# Substitutions in a minibinder against a Bacillaceae SRPBCC family protein

Target, an SRPBCC family protein from Bacillaceae: MIAFTDQIVVSKSIEETFDYASNMENSPKILANVDEVTKMTDGPIGQHTKFKEVREIRGKKAEAIIEYISFSKNKSYSARSALQGLETIYHYEFSETEGGTRIDFSCEVNTKGLKMRIIRPFFIKILKQEDSQHLTKLKDALEANS

Starting binder: QLYFDVYTDDEELRENMRKLFNKDIKSVEDAKEIARLFIEFLGISNVKVYAYRPDGKIIGYFEISEDGEEEEEVQ

The predicted pose of the binder on its target:
């Protein structure tokens, strides 16, 4: 189930944009509520790469393991986190445009079990509040003066 | 048939949580499980729940926070 979508244009090449966005260790530089991200898998970033993410939500630490379940260099990737029958997948698609690189984002939320289905609307509301500006912040980070 | 009063540190969520508990929750144990999920997934620091019968008699109470759980059953 698609919970929300967003899109933006970044004034950078598709290679620069994709490489920066797909390296999740950059997230603390982009998002103020992300304290740290550590790559857990060896080798280059790609399909099956895993990251441990530590966020601060309402003053509390929240940890997640995030896995790239699909990855096509300079085109798209999907980042999955799942815990206790709640699955969140962030889908990113990249394309060239006159203004630079267009990023199309969608957030998919899936649930297993009655109890997780019950909290899903509350979880989606919080996700929207936390992540509604993440593409704008990514753009700001990429386009910062050099 | 049980009824629930719900208190939390996020007033915007409190009334929606109360409606949820009274619509979809049928036992104190299920109420505790849902409260734990709110703490774990939604960044809520504390949930306090009173369970009572239709006549208003309180039959249970629990409080769940990130630091622990407290409960009191049947008086």
């Amino acid at each position: 189930m698609i919970a929300f979508t967003d899109q933006i244009v970044v004034s950078k090449s598709i290679e620069e944009t994709f490489d920066y966005a797909s390296n999740m260790e950059n997230s603390p530089k982009i998002l103020a509520n992300v304290d740290e991200v550590t790559k857990m898998t060896d080798g280059p970033i790609g399909q099956h790469t895993k990251f441990k993410e530590v966020r601060e939500i309402r003053g509390k630490k929240a940890e997640a393991i995030i896995e790239y379940i699909s990855f096509s260099k300079n085109k798209s990737y999907s980042a999955r986190s799942a815990l206790q029958g709640l699955e969140t997948i962030y889908h990113y698609e990249f394309s060239e445009t006159e203004g630079g690189t267009r990023i199309d984002f969608s957030c998919e939320v899936n649930t297993k079990g009655l109890k997780m289905r019950i909290i899903r609307p509350f979880f989606i509301k919080i996700l929207k509040q936390e992540d509604s500006q993440h593409l704008t912040k990514l753009k700001d980070a990429l386009e910062a003066n050099s | 048939q049980l009824y629930f009063d719900v208190y939390t540190d996020d007033e915007e969520l409190r009334e929606n949580m109360r409606k949820l508990f009274n619509k979809d929750i049928k036992s104190v144990e299920d109420a505790k499980e849902i409260a734990r999920l709110f703490i774990e997934f939604l960044g809520i620091s504390n949930v306090k729940v009173y369970a009572y019968r239709p006549d208003g008699k309180i039959i249970g109470y629990f409080e769940i926070s990130e630091d622990g759980e407290e409960e009191e059953e049947v008086q």

All structures and binding outcomes below were predicted computationally, and none has been measured.

## 1. Design F41L

F41L left predicted binding to the target unchanged. Neither side chain at this position in the binder's second helix gave a reliably placed complex, so no contacts could be compared. The starting sequence remained the current lead.

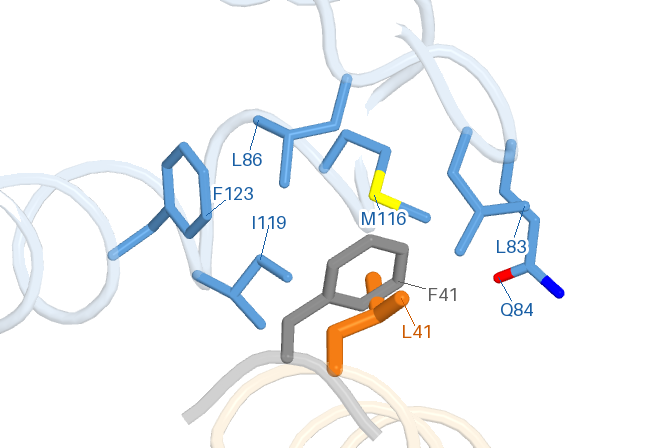
F41L near target L83, Q84, L86, M116, I119 and F123, with the old side chain in gray, the new one in orange and target residues in blue. Each close-up shows one of several predicted models, with close polar atoms joined by dashes; the discussion ignores those that don't recur across predictions.

## 2. Design L20I

The L20I variant was predicted to bind about as well as the current lead. This substitution in the first helix moved the side chain's branch point without changing its size. The binding mode stayed uncertain, and L20 was kept.

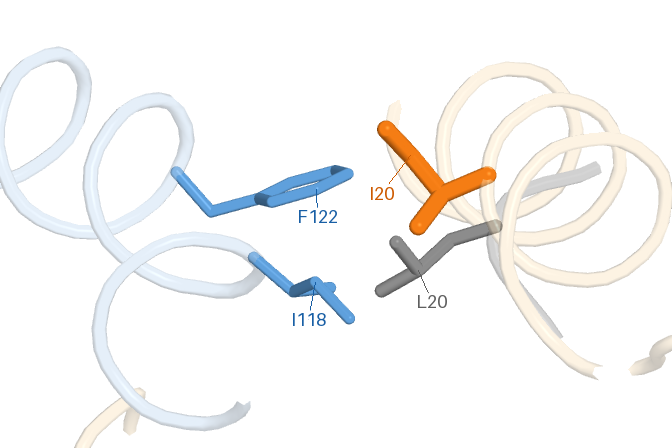
L20I near target I118 and F122.

## 3. Design D30E

Overall, the D30E variant bound no differently in the prediction. Lengthening this acidic side chain in the second helix still produced no well-defined complex, and the substitution was dropped.

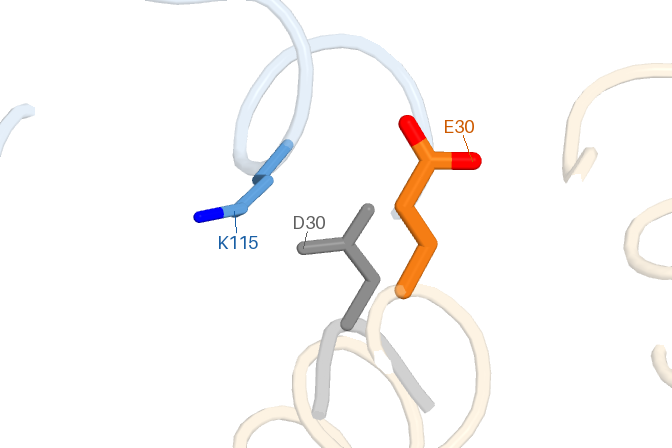
D30E near target K115.

## 4. Design L20A

For L20A, binding was expected to be far stronger than the current lead's. A defined complex appeared, with binder A20 resting against target F122. Since neither leucine nor isoleucine had achieved this, the smaller side chain probably made room for the target's aromatic ring against the first helix. This design became the current lead.

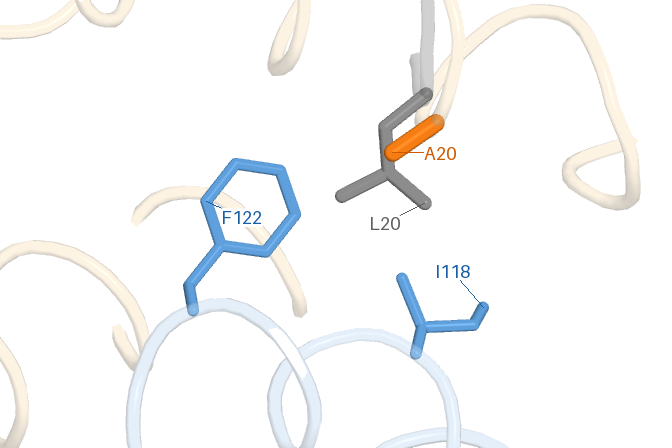
L20A near target I118 and F122.

## 5. Design D10Q/L37Y

When D10Q/L37Y was introduced, predicted binding weakened. Binder D10, in a loop, had formed a salt bridge with target R58, whereas neutral Q10 made only a hydrogen bond. In the second helix, Y37 touched target K115, M116 and I119, as L37 had. The lost charge pairing or the bulkier tyrosine could have been responsible, and both substitutions were discarded.

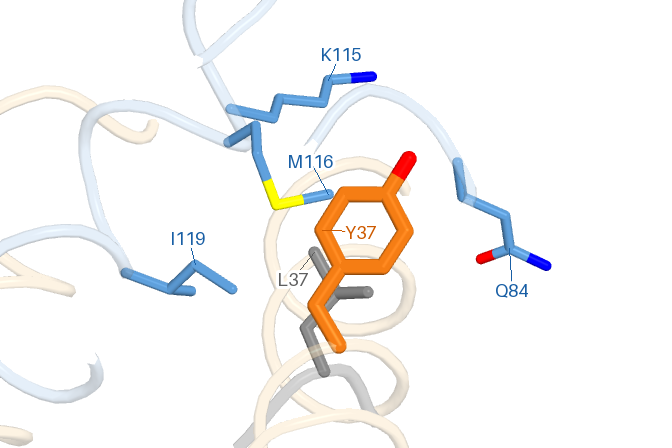
L37Y near target Q84, K115, M116 and I119.

## 6. Design E40S

E40S made essentially no difference to modelled binding. Both glutamate and serine only grazed target Q84 from the second helix, suggesting that this position contributed little. E40 was retained.

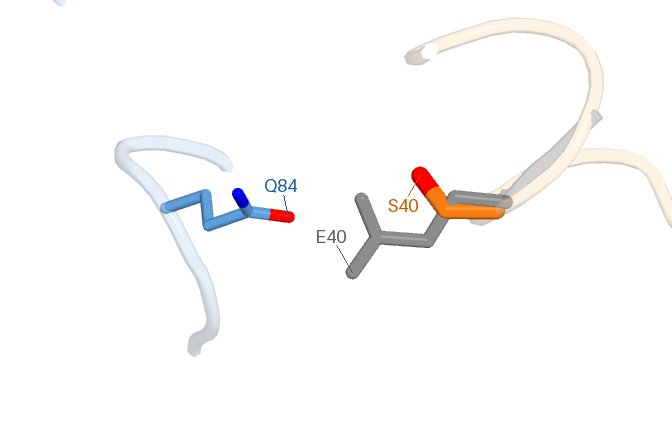
E40S near target Q84.

## 7. Design F38Y

The F38Y variant was predicted to bind far worse. Binder F38, in the second helix, had lain against target I119 and F122, but with tyrosine the complex could no longer be placed reliably. The site may have been too closely fitted to phenylalanine to accept an added polar hydroxyl. F38 stayed.

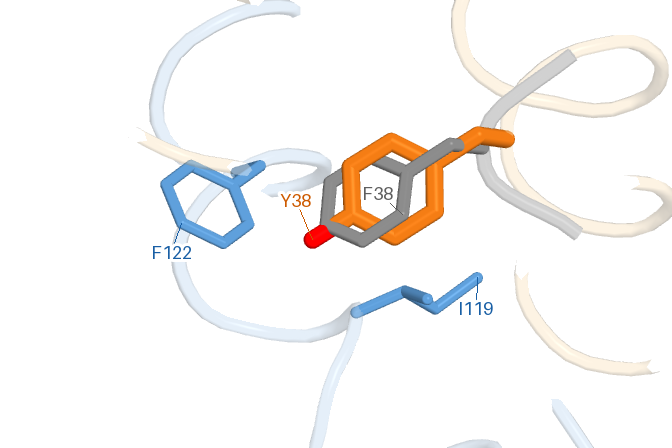
F38Y near target I119 and F122.

## 8. Design G43M

On balance, the G43M variant bound more strongly in the model. Glycine, in the loop after the second helix, had made only marginal contact with target I57, R58 and K60. Methionine settled against these residues and A62, while binder I44 gained contact with R58. The flexible, nonpolar side chain plausibly covered exposed surface, including the hydrocarbon stems of the arginine and lysine. L20A/G43M became the current lead.

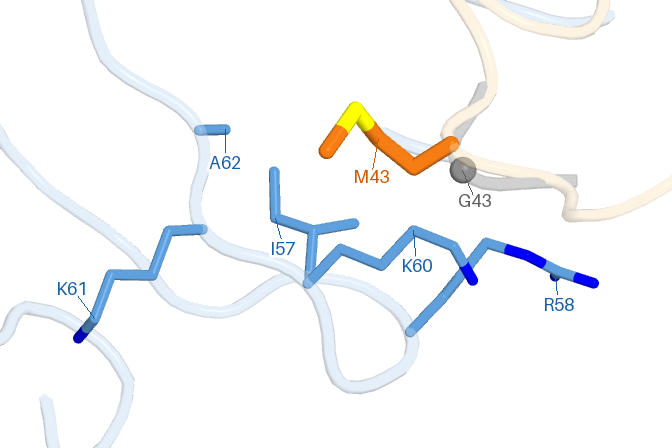
G43M near target I57, R58, K60, K61 and A62.

## 9. Design L13F/I39V

For L13F/I39V, expected binding exceeded that of the current lead. In the first helix, L13 had touched only target F122, while F13 also reached K125 and I126. Position 39, in the second helix, made no consistent target contact with either side chain.

Binder E12 gained a backbone hydrogen bond with target K125 and a hydrogen bond to Q129, and binder L42 met target I119. Binder D30 lost its salt bridge with K115, E40 its hydrogen bond to Q84, and F41 its contact with M116. The aromatic ring's broader coverage offered a plausible explanation for the net gain, but neither substitution was tested alone. Both were carried forward.

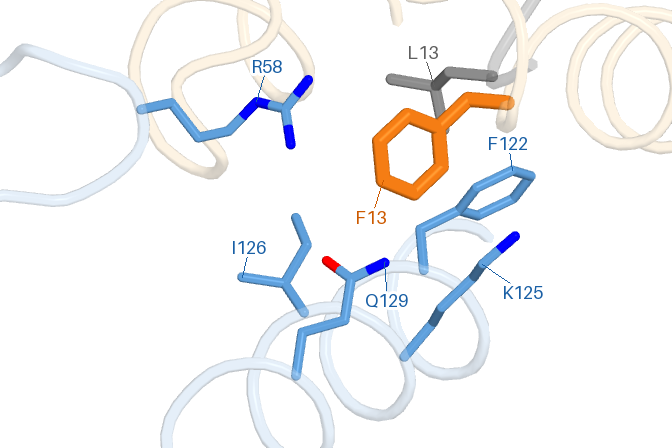
L13F near target R58, F122, K125, I126 and Q129.

## 10. Design M17Q

When M17Q was introduced, computed binding fell sharply. Both side chains reached target F122 from the first helix, but the variant lost the contact of binder F13 with target I126 and the backbone hydrogen bond between binder E12 and target K125. A polar amide was probably a poor replacement for methionine beside the aromatic ring. M17 was kept.

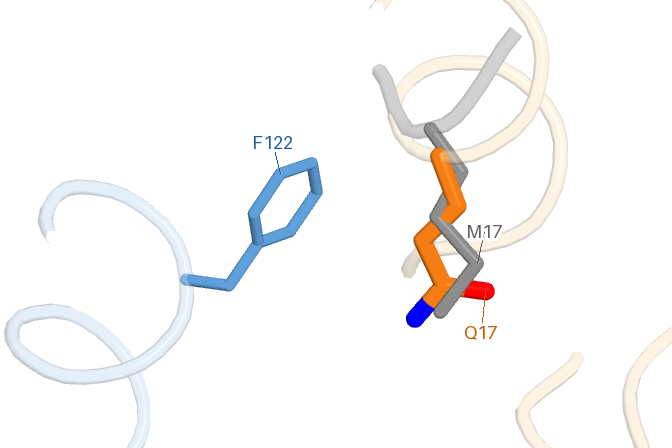
M17Q near target F122.

## 11. Design N16I

N16I weakened predicted binding. Isoleucine preserved this first-helix position's contact with target F122. However, binder E12 exchanged its backbone hydrogen bond with target K125 for simple packing, and binder M43 lost its packing against target R58. The branched side chain may have shifted the helix enough to offset any benefit from its greater hydrophobicity. The substitution was dropped.

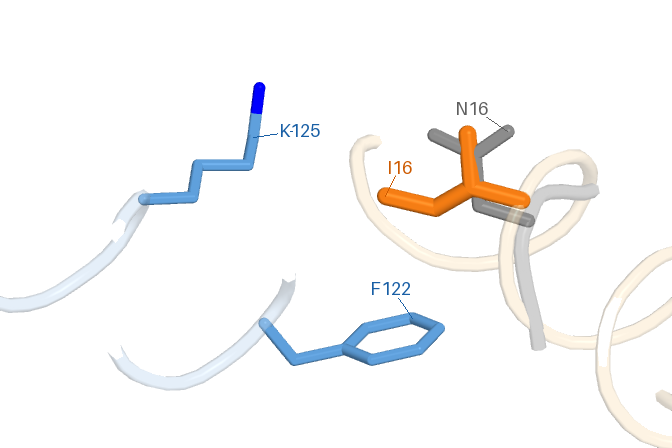
N16I near target F122 and K125.

## 12. Design F13I

The F13I variant was predicted to bind much more weakly. Phenylalanine had spanned target F122, K125 and I126, whereas isoleucine merely brushed R58. Binder E12 also lost its hydrogen bonds with target K125 and Q129. The shorter, β-branched residue apparently could not reach across this part of the target helix, and F13 remained.

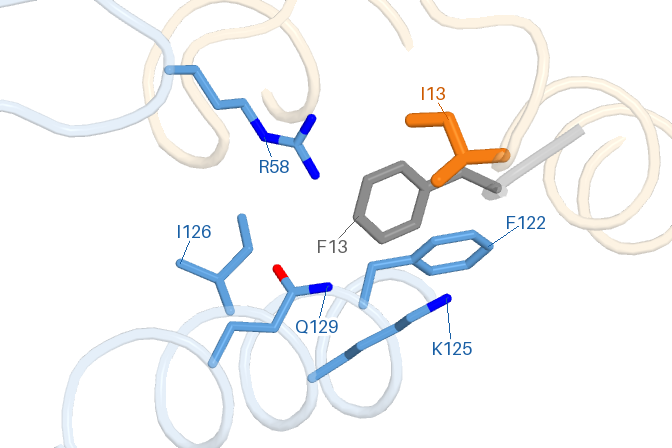
F13I near target R58, F122, K125, I126 and Q129.

## 13. Design F38M

Overall, the F38M variant bound more weakly in the prediction. Methionine still touched target I119 and F122, but the surrounding contacts rearranged. Binder L42 left I119 and gained a backbone hydrogen bond with target R58, binder F41 met target M116, and binder E12 traded its backbone hydrogen bond with target K125 for packing. A flexible chain probably filled the site less well than phenylalanine's flat ring, so F38 was retained.

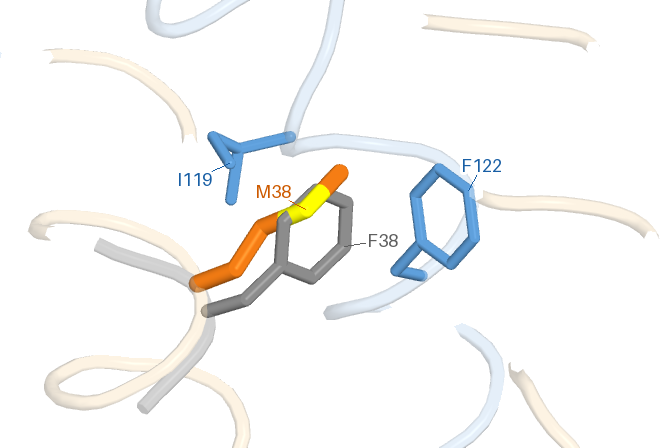
F38M near target I119 and F122.

## 14. Design E66D

For E66D, binding was expected to match the current lead's. The shorter acidic residue preserved this loop position's packing and salt bridge with target K60. Binder F41 gained contact with target F123, and binder E12 lost its backbone hydrogen bond with target K125. Losing that bond was thus unlikely to explain the weaker designs by itself. E66 was kept.

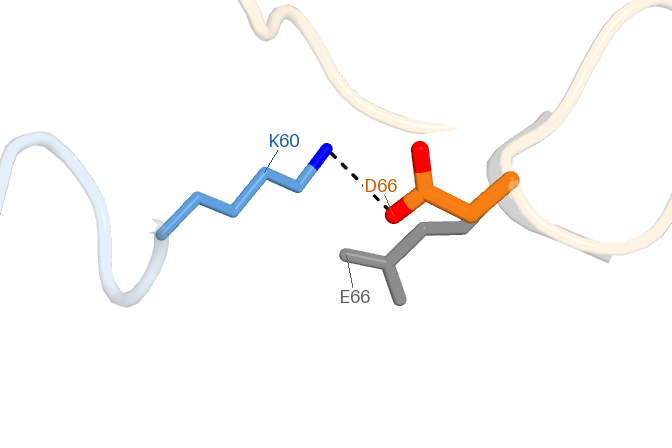
E66D near target K60.

## 15. Design L37P

When L37P was introduced, modelled binding was greatly weakened. Proline kept leucine's contacts with target K115 and I119 but not M116. Binder E33 lost both its packing and its salt bridge with K115, and binder M43 lost its packing against target R58. Proline lacks the backbone amide hydrogen needed within a helix and probably distorted the binder's second helix. L37 stayed.

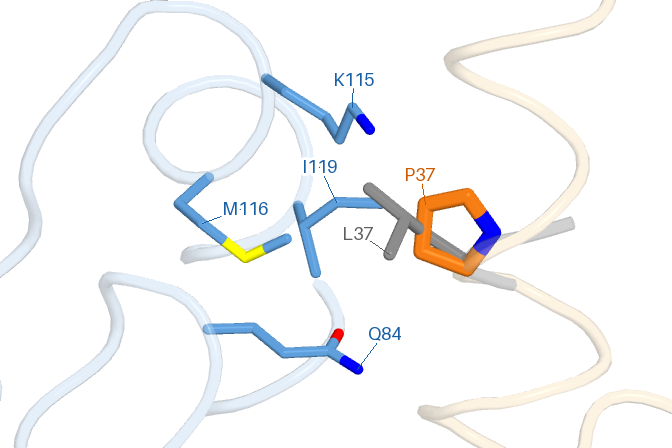
L37P near target Q84, K115, M116 and I119.

## 16. Design F38W

F38W greatly weakened predicted binding. Tryptophan maintained contact with target I119 and F122. Binder E40 gained a hydrogen bond to target Q84 and binder F41 a contact with target M116, while binder E12 again exchanged its backbone hydrogen bond with target K125 for packing. These changes did not explain so large a loss. Together with the tyrosine and methionine results, the outcome suggested a site matched to phenylalanine's size and shape. The substitution was discarded.

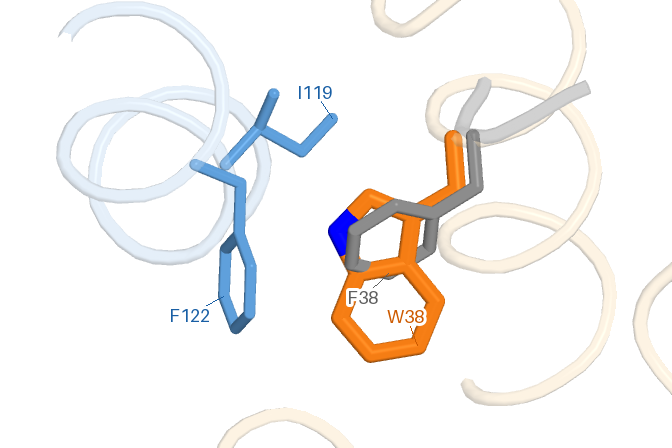
F38W near target I119 and F122.

## Final design and interface preferences

The best design was L13F/L20A/I39V/G43M. It formed a well-defined modelled complex and was predicted to bind far better than the starting binder.

Final binder: QLYFDVYTDDEEFRENMRKAFNKDIKSVEDAKEIARLFVEFLMISNVKVYAYRPDGKIIGYFEISEDGEEEEEVQ

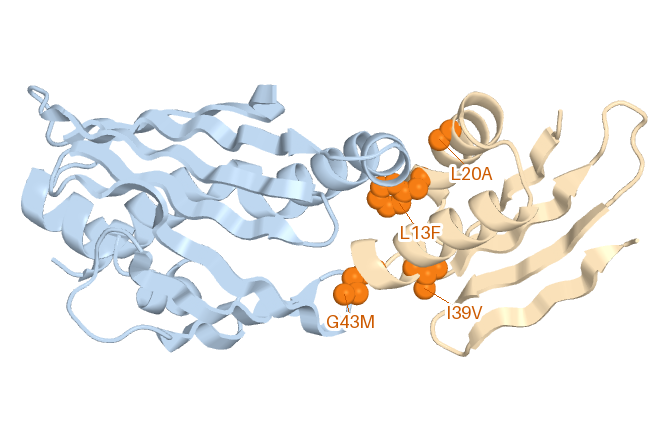
The final complex, with the target in pale blue, the binder in pale orange and side chains that differ from the start as orange spheres.

The predictions favored a mainly nonpolar surface fitted around target I119 and F122. On the binder's first helix, this meant an aromatic F13, a nonpolar M17 and a small A20, with asparagine preferred to isoleucine at 16. On the second helix, phenylalanine outperformed every replacement tried at 38. It was flanked by L37 and L42, with F41 extending the interface to target L83, Q84 and L86. In the following loop, methionine at 43 was favored over glycine and covered target R58, K60 and A62.

Acidic binder residues paired with the target's surrounding basic ones: D10 with R58, E33 with K115 and E66 with K60. Aspartate served about equally well at 66, and position 40 tolerated serine. The predictions disfavored leucine or isoleucine at 20, isoleucine at 13, glutamine at 17, proline at 37, the D10Q/L37Y combination, and tyrosine, methionine or tryptophan at 38.